# Reading a nanobody interface: a Caulobacter antitoxin domain

The target is a protein from Caulobacter henricii that contains an antitoxin Xre/MbcA/ParS-like toxin-binding domain, and the sequence used may be just one domain of it. The binder is a nanobody of 124 residues.

Target sequence: MRTMSRCMNADLDQAHDAELLLASGRALSGSELASTVQQIADRSGDILGSKEHAYTWLQSHLIPAFGGKTAQQIIAQGWGQAILDYLDELRYGGRG

Starting nanobody: QVQLQESGGGLVQAGGSLRLSCAASGRTYSTYVMGWFRQAPGKEREFVAAVNLIGGETYYADSVKGRFTISRDNAKNTVFLQMNSLKPEDTAVYYCAGRTGYSITSTAEEYDYWGKGTQVTVSS

Here is the predicted structure of the unmutated complex.
């Protein structure tokens, strides 16, 4: 989902859609990384407590399954799809 | 869909070395573990080595520890198996395999994608 607040112009910045960027497998940095992390945080509040908690988690929580890296580090390396899949497993595995 | 293509197999003298390559193509962004299995005639397929592409963790079968090294080139979606100090017992078809799960496993049934294999023959 596009977010107007993180893109200078949402209609002209469609190449920064987080899901499309993550599916590309490309390493991210700078504004693309920051925007992608924020978009994931905005959609993850349901399982990480709030959008604010999700943002902090993505930036700071060390994930043992990914070699002790944070989600932001994994996203930056081009492995952001793994973060989406991890969060999806939390949604389904945590319901029981 | 992910396709895996092995290369680098061949005939080598005992004590020699070979380097196998596995190139991944397609929707590789969700393949988090890649590894190698091998199968000799009349034997069951056995795990050789694997690497977690995200965190870099590696794991080796006991029979190859210290002789084989798995590595990766993330920019090319390629995994390598450096095989040193080869023995006739290493003769087998070597298969590249990919897994969408996060953890390394030696269980072949847990791997989702498979290459066609490359023959390695170690002569005495």

Numbering runs sequentially along each chain rather than following an antibody scheme. All structures here are computed, and every stated effect on binding comes from a calculated assessment of the interface, not from a measurement.

The site combines helical and loop residues of the target. F66, I74, W79, A82 and Y86 offer a largely nonpolar surface, with Q81, the acidic D85 and E89, and the basic K69 nearby. The nanobody meets it with Y29 and Y32 from CDR1, L53 and I54 from CDR2, and Y102 from CDR3.

Each variant is compared with the template, meaning the best design so far. Substitutions are always in the nanobody, and the residues they touch are the target's.

## 1. I54→L

In CDR2, I54 packs against the target's F66, I74 and W79, and its backbone hydrogen-bonds to K69. With leucine there, predicted affinity is much lower.

The variant has no reliable pose, so its contacts cannot be read. Leucine is as large and as nonpolar as isoleucine but branches one carbon farther out, which suggests that shape matters here.

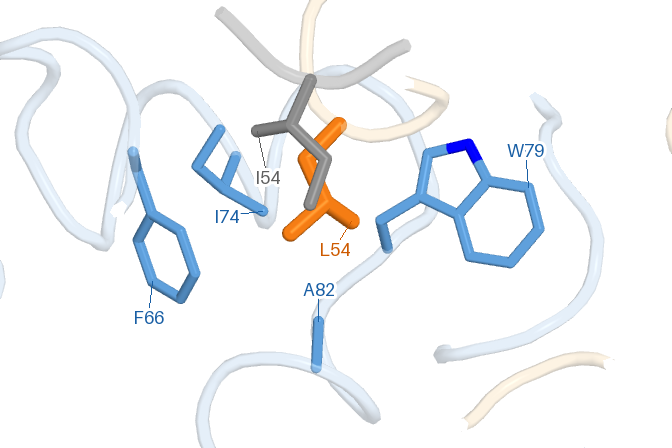
I54→L beside the target's F66, I74, W79 and A82, with the old side chain gray, the new one orange and target residues blue. Only one of the repeated predictions is pictured each time, with dashes for its possible hydrogen bonds; some don't hold up in repeat predictions, and the text doesn't count them.

## 2. L53→S and G55→V

These positions flank I54. L53 rests on the target's W79 and hydrogen-bonds to it through the backbone, while G55 only grazes F66 and G67. The pair gives lower predicted affinity.

No dependable pose emerges. Serine may give up nonpolar contact, or valine may crowd a spot that had no side chain.

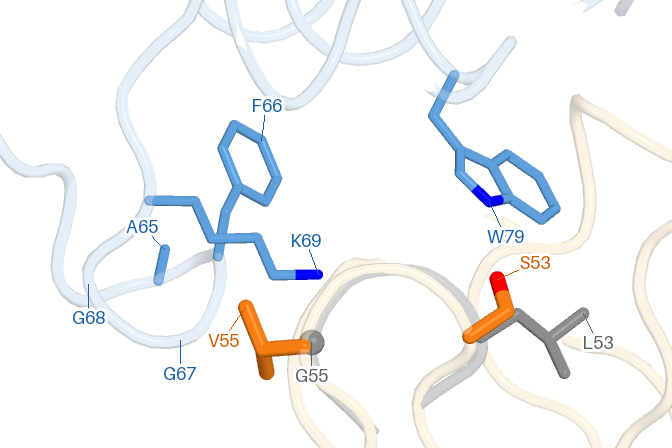
L53→S and G55→V, laid onto the template's pose, near the target's F66, G67, K69 and W79.

## 3. T28→G and Y32→M

In CDR1, T28 brushes the target's W79. Y32 packs on W79 and A82 and hydrogen-bonds to D85 and the A82 backbone. Predicted affinity is far lower for this variant.

Its placement is uncertain. Methionine lacks both the ring and the hydroxyl of tyrosine, making it the likelier cause, although glycine could also loosen the loop.

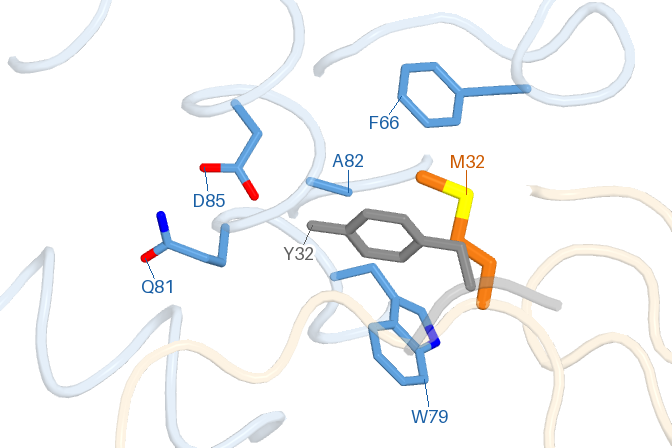
Y32→M with the target's W79, Q81, A82 and D85.

## 4. N52→D

N52, in CDR2, makes only glancing contact with the target's A65. Aspartate in its place leaves predicted affinity lower.

The model cannot place this variant with confidence. The substitution keeps the shape but trades a hydrogen-bond donor for a negative charge, perhaps a poor match for nearby backbone carbonyls.

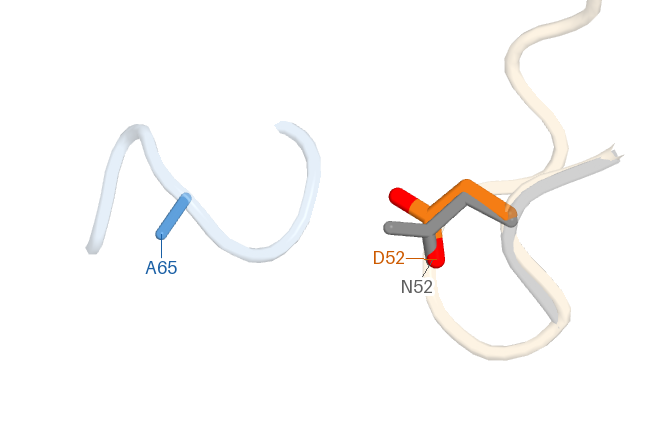
N52→D, laid onto the template's pose, next to the target's A65.

## 5. S30→A and N52→G

S30 in CDR1 lightly touches the target's Q81, much as N52 touches A65. When both are shortened, predicted affinity is lower.

Again there is no trustworthy pose, and the faint original contacts do not explain the result. These polar side chains might help shape their own loops.

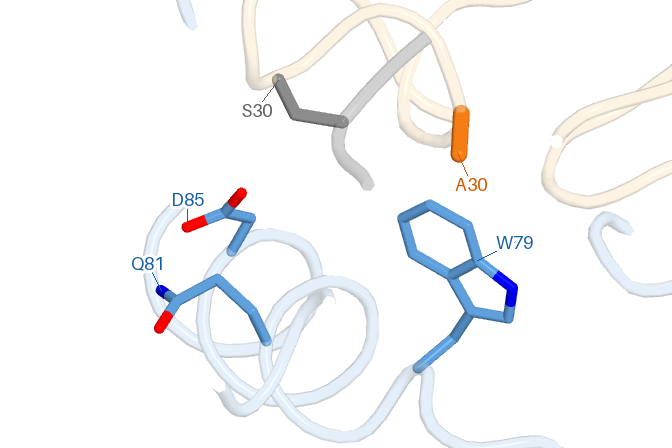
S30→A near the target's W79, Q81 and D85.

## 6. I54→L and Y102→N

I54 lies against the target's F66, I74 and W79. Y102, in CDR3, packs on F66, D85, Y86 and E89 and hydrogen-bonds to the backbone of D85 and Y86. This combination has lower predicted affinity than the template.

The pose is unresolved. Asparagine cannot cover the surface that a ring does, but I54→L is unfavorable alone, so we learn little about position 102.

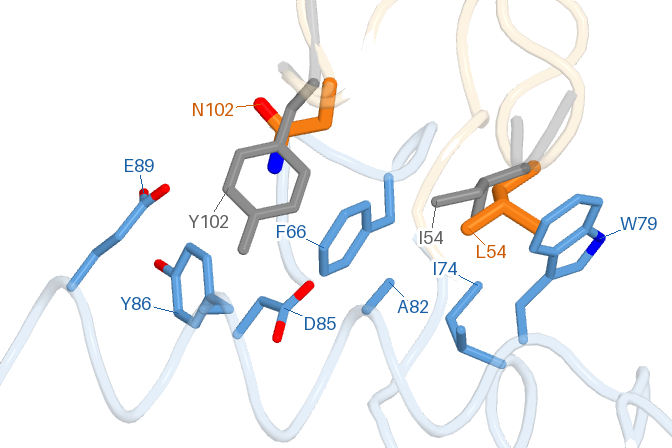
I54→L and Y102→N, laid onto the template's pose, with the target's F66, I74, W79, D85, Y86 and E89.

## 7. S30→R

The short side chain of S30 scarcely reaches the target's Q81. With arginine, predicted affinity is higher, and this variant becomes the template.

R30 packs along Q81 and forms a salt bridge with the target's D85. Its length and positive charge probably let it use an acidic partner beyond serine's reach.

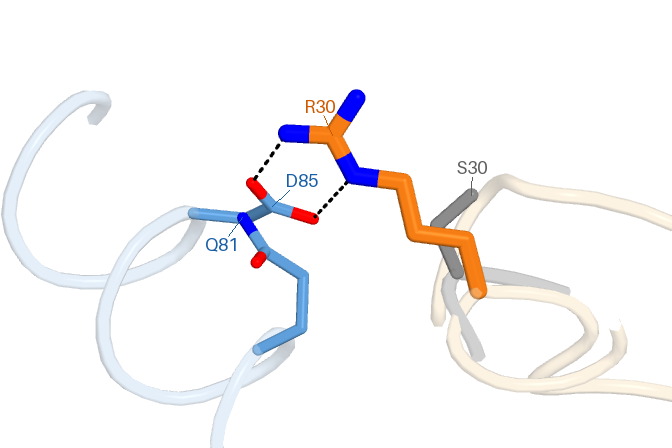
S30→R with the target's Q81 and D85.

## 8. L53→I and G55→T

L53 packs on the target's W79, and G55 skims F66 and G67. Placing β-branched residues at both positions makes predicted affinity lower.

I53 reaches L22 as well as W79, and T55 packs on F66, but the pose shifts. The nanobody's Y102 gains a hydrogen bond to the A82 backbone, while Y29 leaves A23, R30 stops packing on Q81, and I54 loses its backbone bond to K69. The new contacts apparently do not repay those losses.

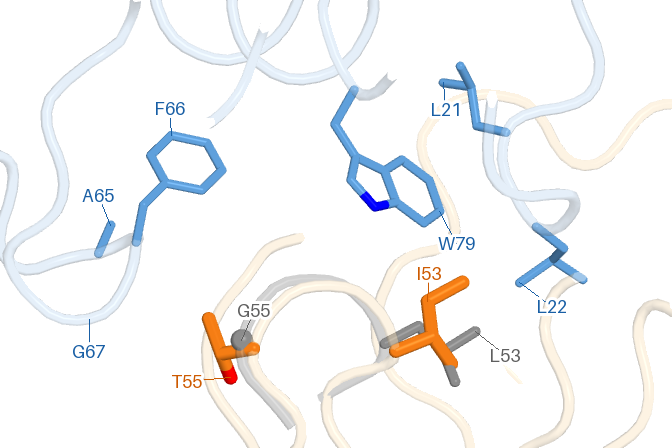
L53→I and G55→T, with the old binder laid onto the new pose, near the target's L22, F66, G67 and W79.

## 9. Y102→W and T105→S

In the current template, Y102 packs on the target's F66, Y86 and E89 and hydrogen-bonds to E89. T105, also in CDR3, has no consistent target contact. Predicted affinity is higher for the pair, and both substitutions are carried forward.

W102 packs on F66 and Y86 without the bond to E89, and S105 stays out of contact. The broader indole ring may suit these aromatic partners, though it is not tested separately.

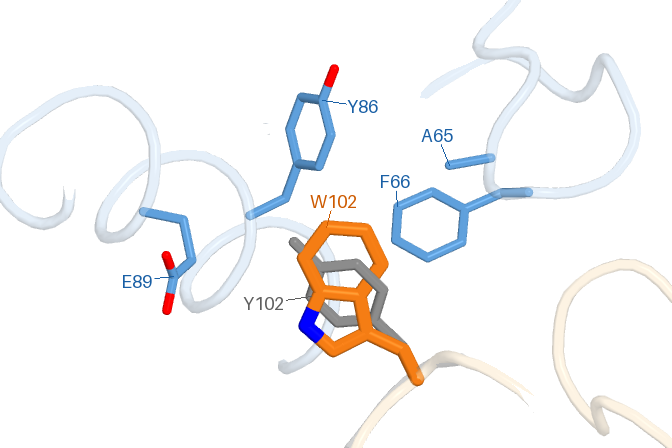
Y102→W among the target's A65, F66, Y86 and E89.

## 10. G55→R

G55 sits at the edge of contact with the target's F66, G67 and K69. Arginine here gives a much lower predicted affinity.

R55 packs on F66 and hydrogen-bonds to the A65 backbone, and the nanobody's W102 gains a bond to E89. However, I54 loses both its packing on I74 and its backbone bond to K69. The framework residue R72 also moves away from the like-charged K69. The long side chain seems to win its own contacts by displacing its neighbor.

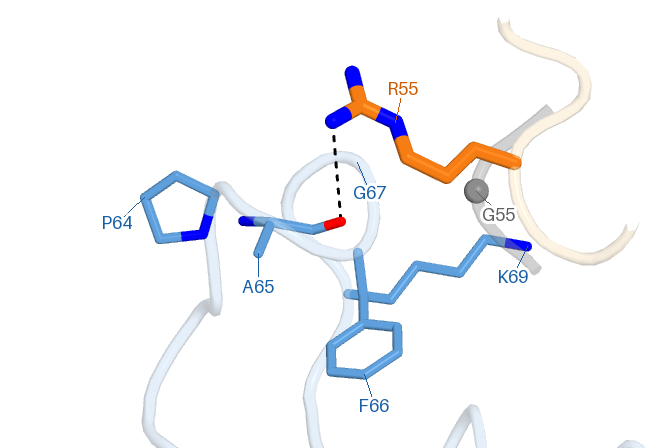
G55→R beside the target's A65, F66, G67 and K69.

## 11. G55→S and S105→T

G55 again starts with only faint contact to the target's F66, G67 and K69. S105 has no stable contact, and threonine restores the starting residue. The outcome is higher predicted affinity, making this the new template.

S55 packs on F66 while I54 keeps its bond to K69, and T105 remains out of contact. The nanobody's K76 gives up its contacts with G25 and W79. Serine may be small enough to add packing without disturbing I54, but the two substitutions share the result.

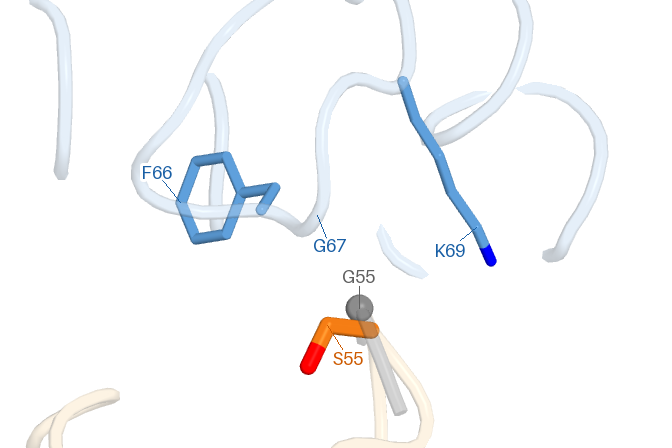
G55→S beside the target's F66, G67 and K69.

## 12. S55→Y

S55 now packs on the target's F66. Predicted affinity is far lower once it becomes tyrosine.

Y55 contacts F66 and G67, but the backbone bond from I54 to K69 disappears, as it does in the threonine and arginine variants. Since these side chains differ so much in chemistry, limited room is the simplest inference.

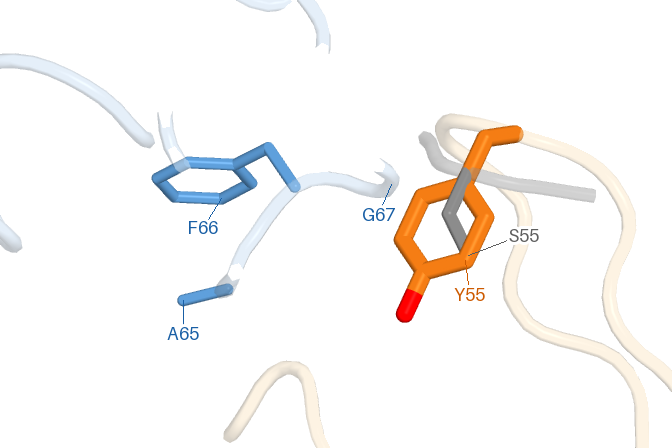
S55→Y with the target's A65, F66 and G67.

## 13. Y29→S and T31→P

In CDR1, Y29 packs on the target's A23 and Q81, and T31 just brushes W79. Together the substitutions leave predicted affinity much lower.

S29 only grazes Q81 and D85, and P31 makes no lasting contact. Although W102 gains a bond to E89, R30 stops packing on Q81, S55 leaves F66, and I54 loses its bond to K69. Removing the ring, constraining the backbone with proline, or both may unsettle the nanobody well beyond CDR1.

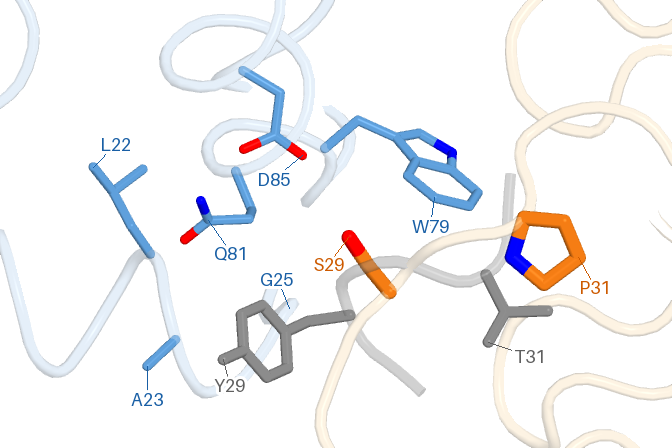
Y29→S and T31→P near the target's A23, W79, Q81 and D85.

## 14. Y32→L and W102→M

Y32 packs on the target's W79 and A82 and hydrogen-bonds to A82 and D85. W102 lies against F66, D85 and Y86. With both rings replaced, predicted affinity is far lower.

No convincing pose is found. Leucine and methionine are both nonpolar, so hydrophobicity alone appears insufficient at one or both positions.

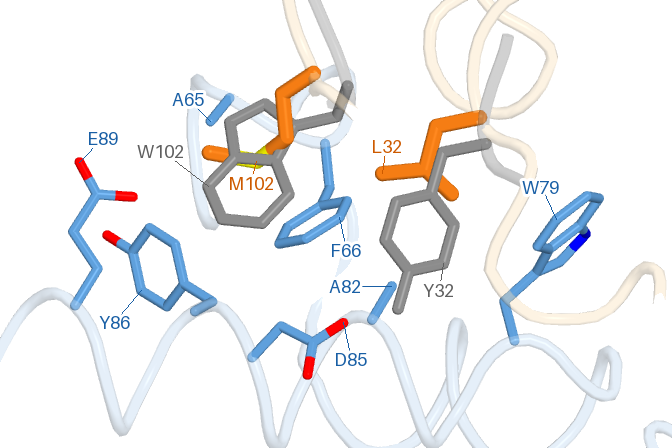
Y32→L and W102→M with the target's F66, W79, A82, D85 and Y86.

## 15. Y29→R and R30→E

Y29 rests on the target's A23 and Q81, while R30 packs on Q81 and pairs with D85. This variant shows much lower predicted affinity.

R29 instead contacts G25 and W79 and hydrogen-bonds to the G78 backbone. E30 hardly meets Q81, the salt bridge is gone, and the nanobody's Y32 loses its bond to the A82 backbone. Repulsion from D85 and loss of the tyrosine's packing could both contribute.

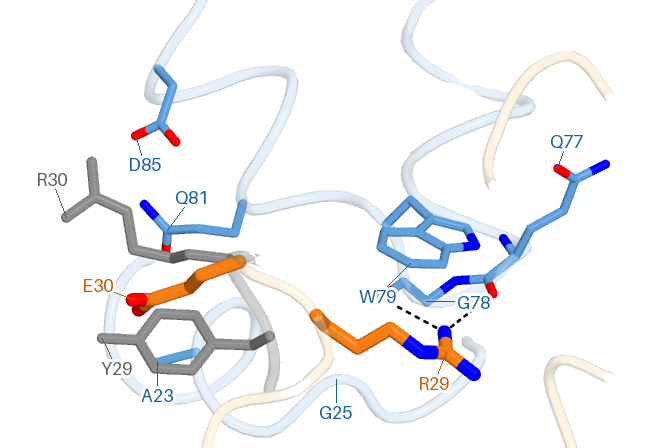
Y29→R and R30→E near the target's A23, G25, G78, W79, Q81 and D85.

## 16. T28→V and I54→V

T28 is in slight contact with the target's W79. I54 packs on F66, I74 and W79, with its backbone bonded to K69. Valine at both positions makes predicted affinity far lower.

V28 still only brushes W79. V54 keeps the same packing partners but lacks the K69 bond, and the nanobody's W102 comes away from D85 and Y86. A side chain one carbon shorter may seat the nanobody differently, consistent with the sensitivity to shape in variant 1, though position 28 cannot be excluded.

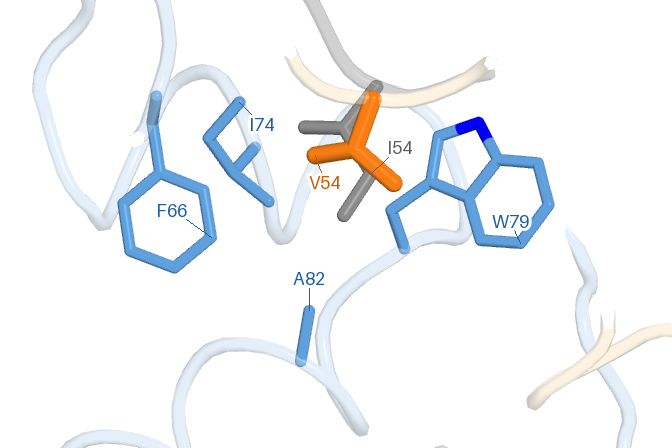
I54→V with the target's F66, I74, W79 and A82.

## 17. R30→K and N52→Q

R30 packs on the target's Q81 and forms the salt bridge to D85. N52 has no persistent contact in this template. Predicted affinity is higher, and both substitutions are kept.

K30 only grazes Q81 and makes no salt bridge. Q52 hydrogen-bonds to the A65 backbone, and the nanobody's Y32 gains packing on D85. Glutamine's extra reach may account for the gain, but neither substitution is isolated. The salt bridge is evidently dispensable in this setting.

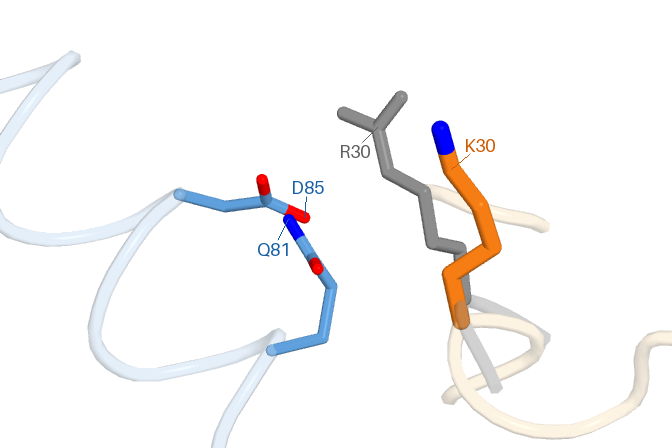
R30→K with the target's Q81 and D85.

## What the target asks of a binder

Variant 17 is the best design overall. It differs from the start by S30→K, N52→Q, G55→S and Y102→W, its predicted affinity is much higher, and its interface is modelled with confidence.

Final nanobody: QVQLQESGGGLVQAGGSLRLSCAASGRTYKTYVMGWFRQAPGKEREFVAAVQLISGETYYADSVKGRFTISRDNAKNTVFLQMNSLKPEDTAVYYCAGRTGWSITSTAEEYDYWGKGTQVTVSS

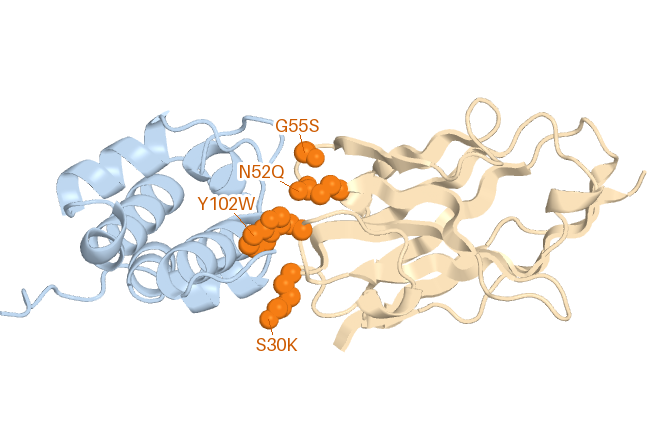
The whole final complex, with the target pale blue, the nanobody pale orange and the side chains that differ from the start as orange spheres.

The predictions favor a nonpolar center in CDR2. Isoleucine at position 54 fits the target's F66, I74 and W79 while its backbone bonds to K69, and leucine at 53 adds packing on W79. Beside them, the favored design has a small serine at 55, against F66, and a neutral glutamine at 52, long enough to reach the A65 backbone.

Aromatic side chains carry the rest of the modelled interface. The nanobody's Y29 covers A23 and Q81, Y32 combines packing and hydrogen bonding across W79, Q81, A82 and D85, and W102 spans F66, D85, Y86 and E89. Position 30, near the target's D85, does well with a long basic residue, with or without a salt bridge. Much of this evidence comes from paired substitutions, so individual preferences remain tentative.

The predictions argue against reshaping I54, placing bulky or β-branched residues at 55, putting acidic residues at 30 or 52, and removing the rings at 29, 32 and 102. Above all, they disfavor new contacts that come at the expense of I54's fit and its backbone bond to the target's K69.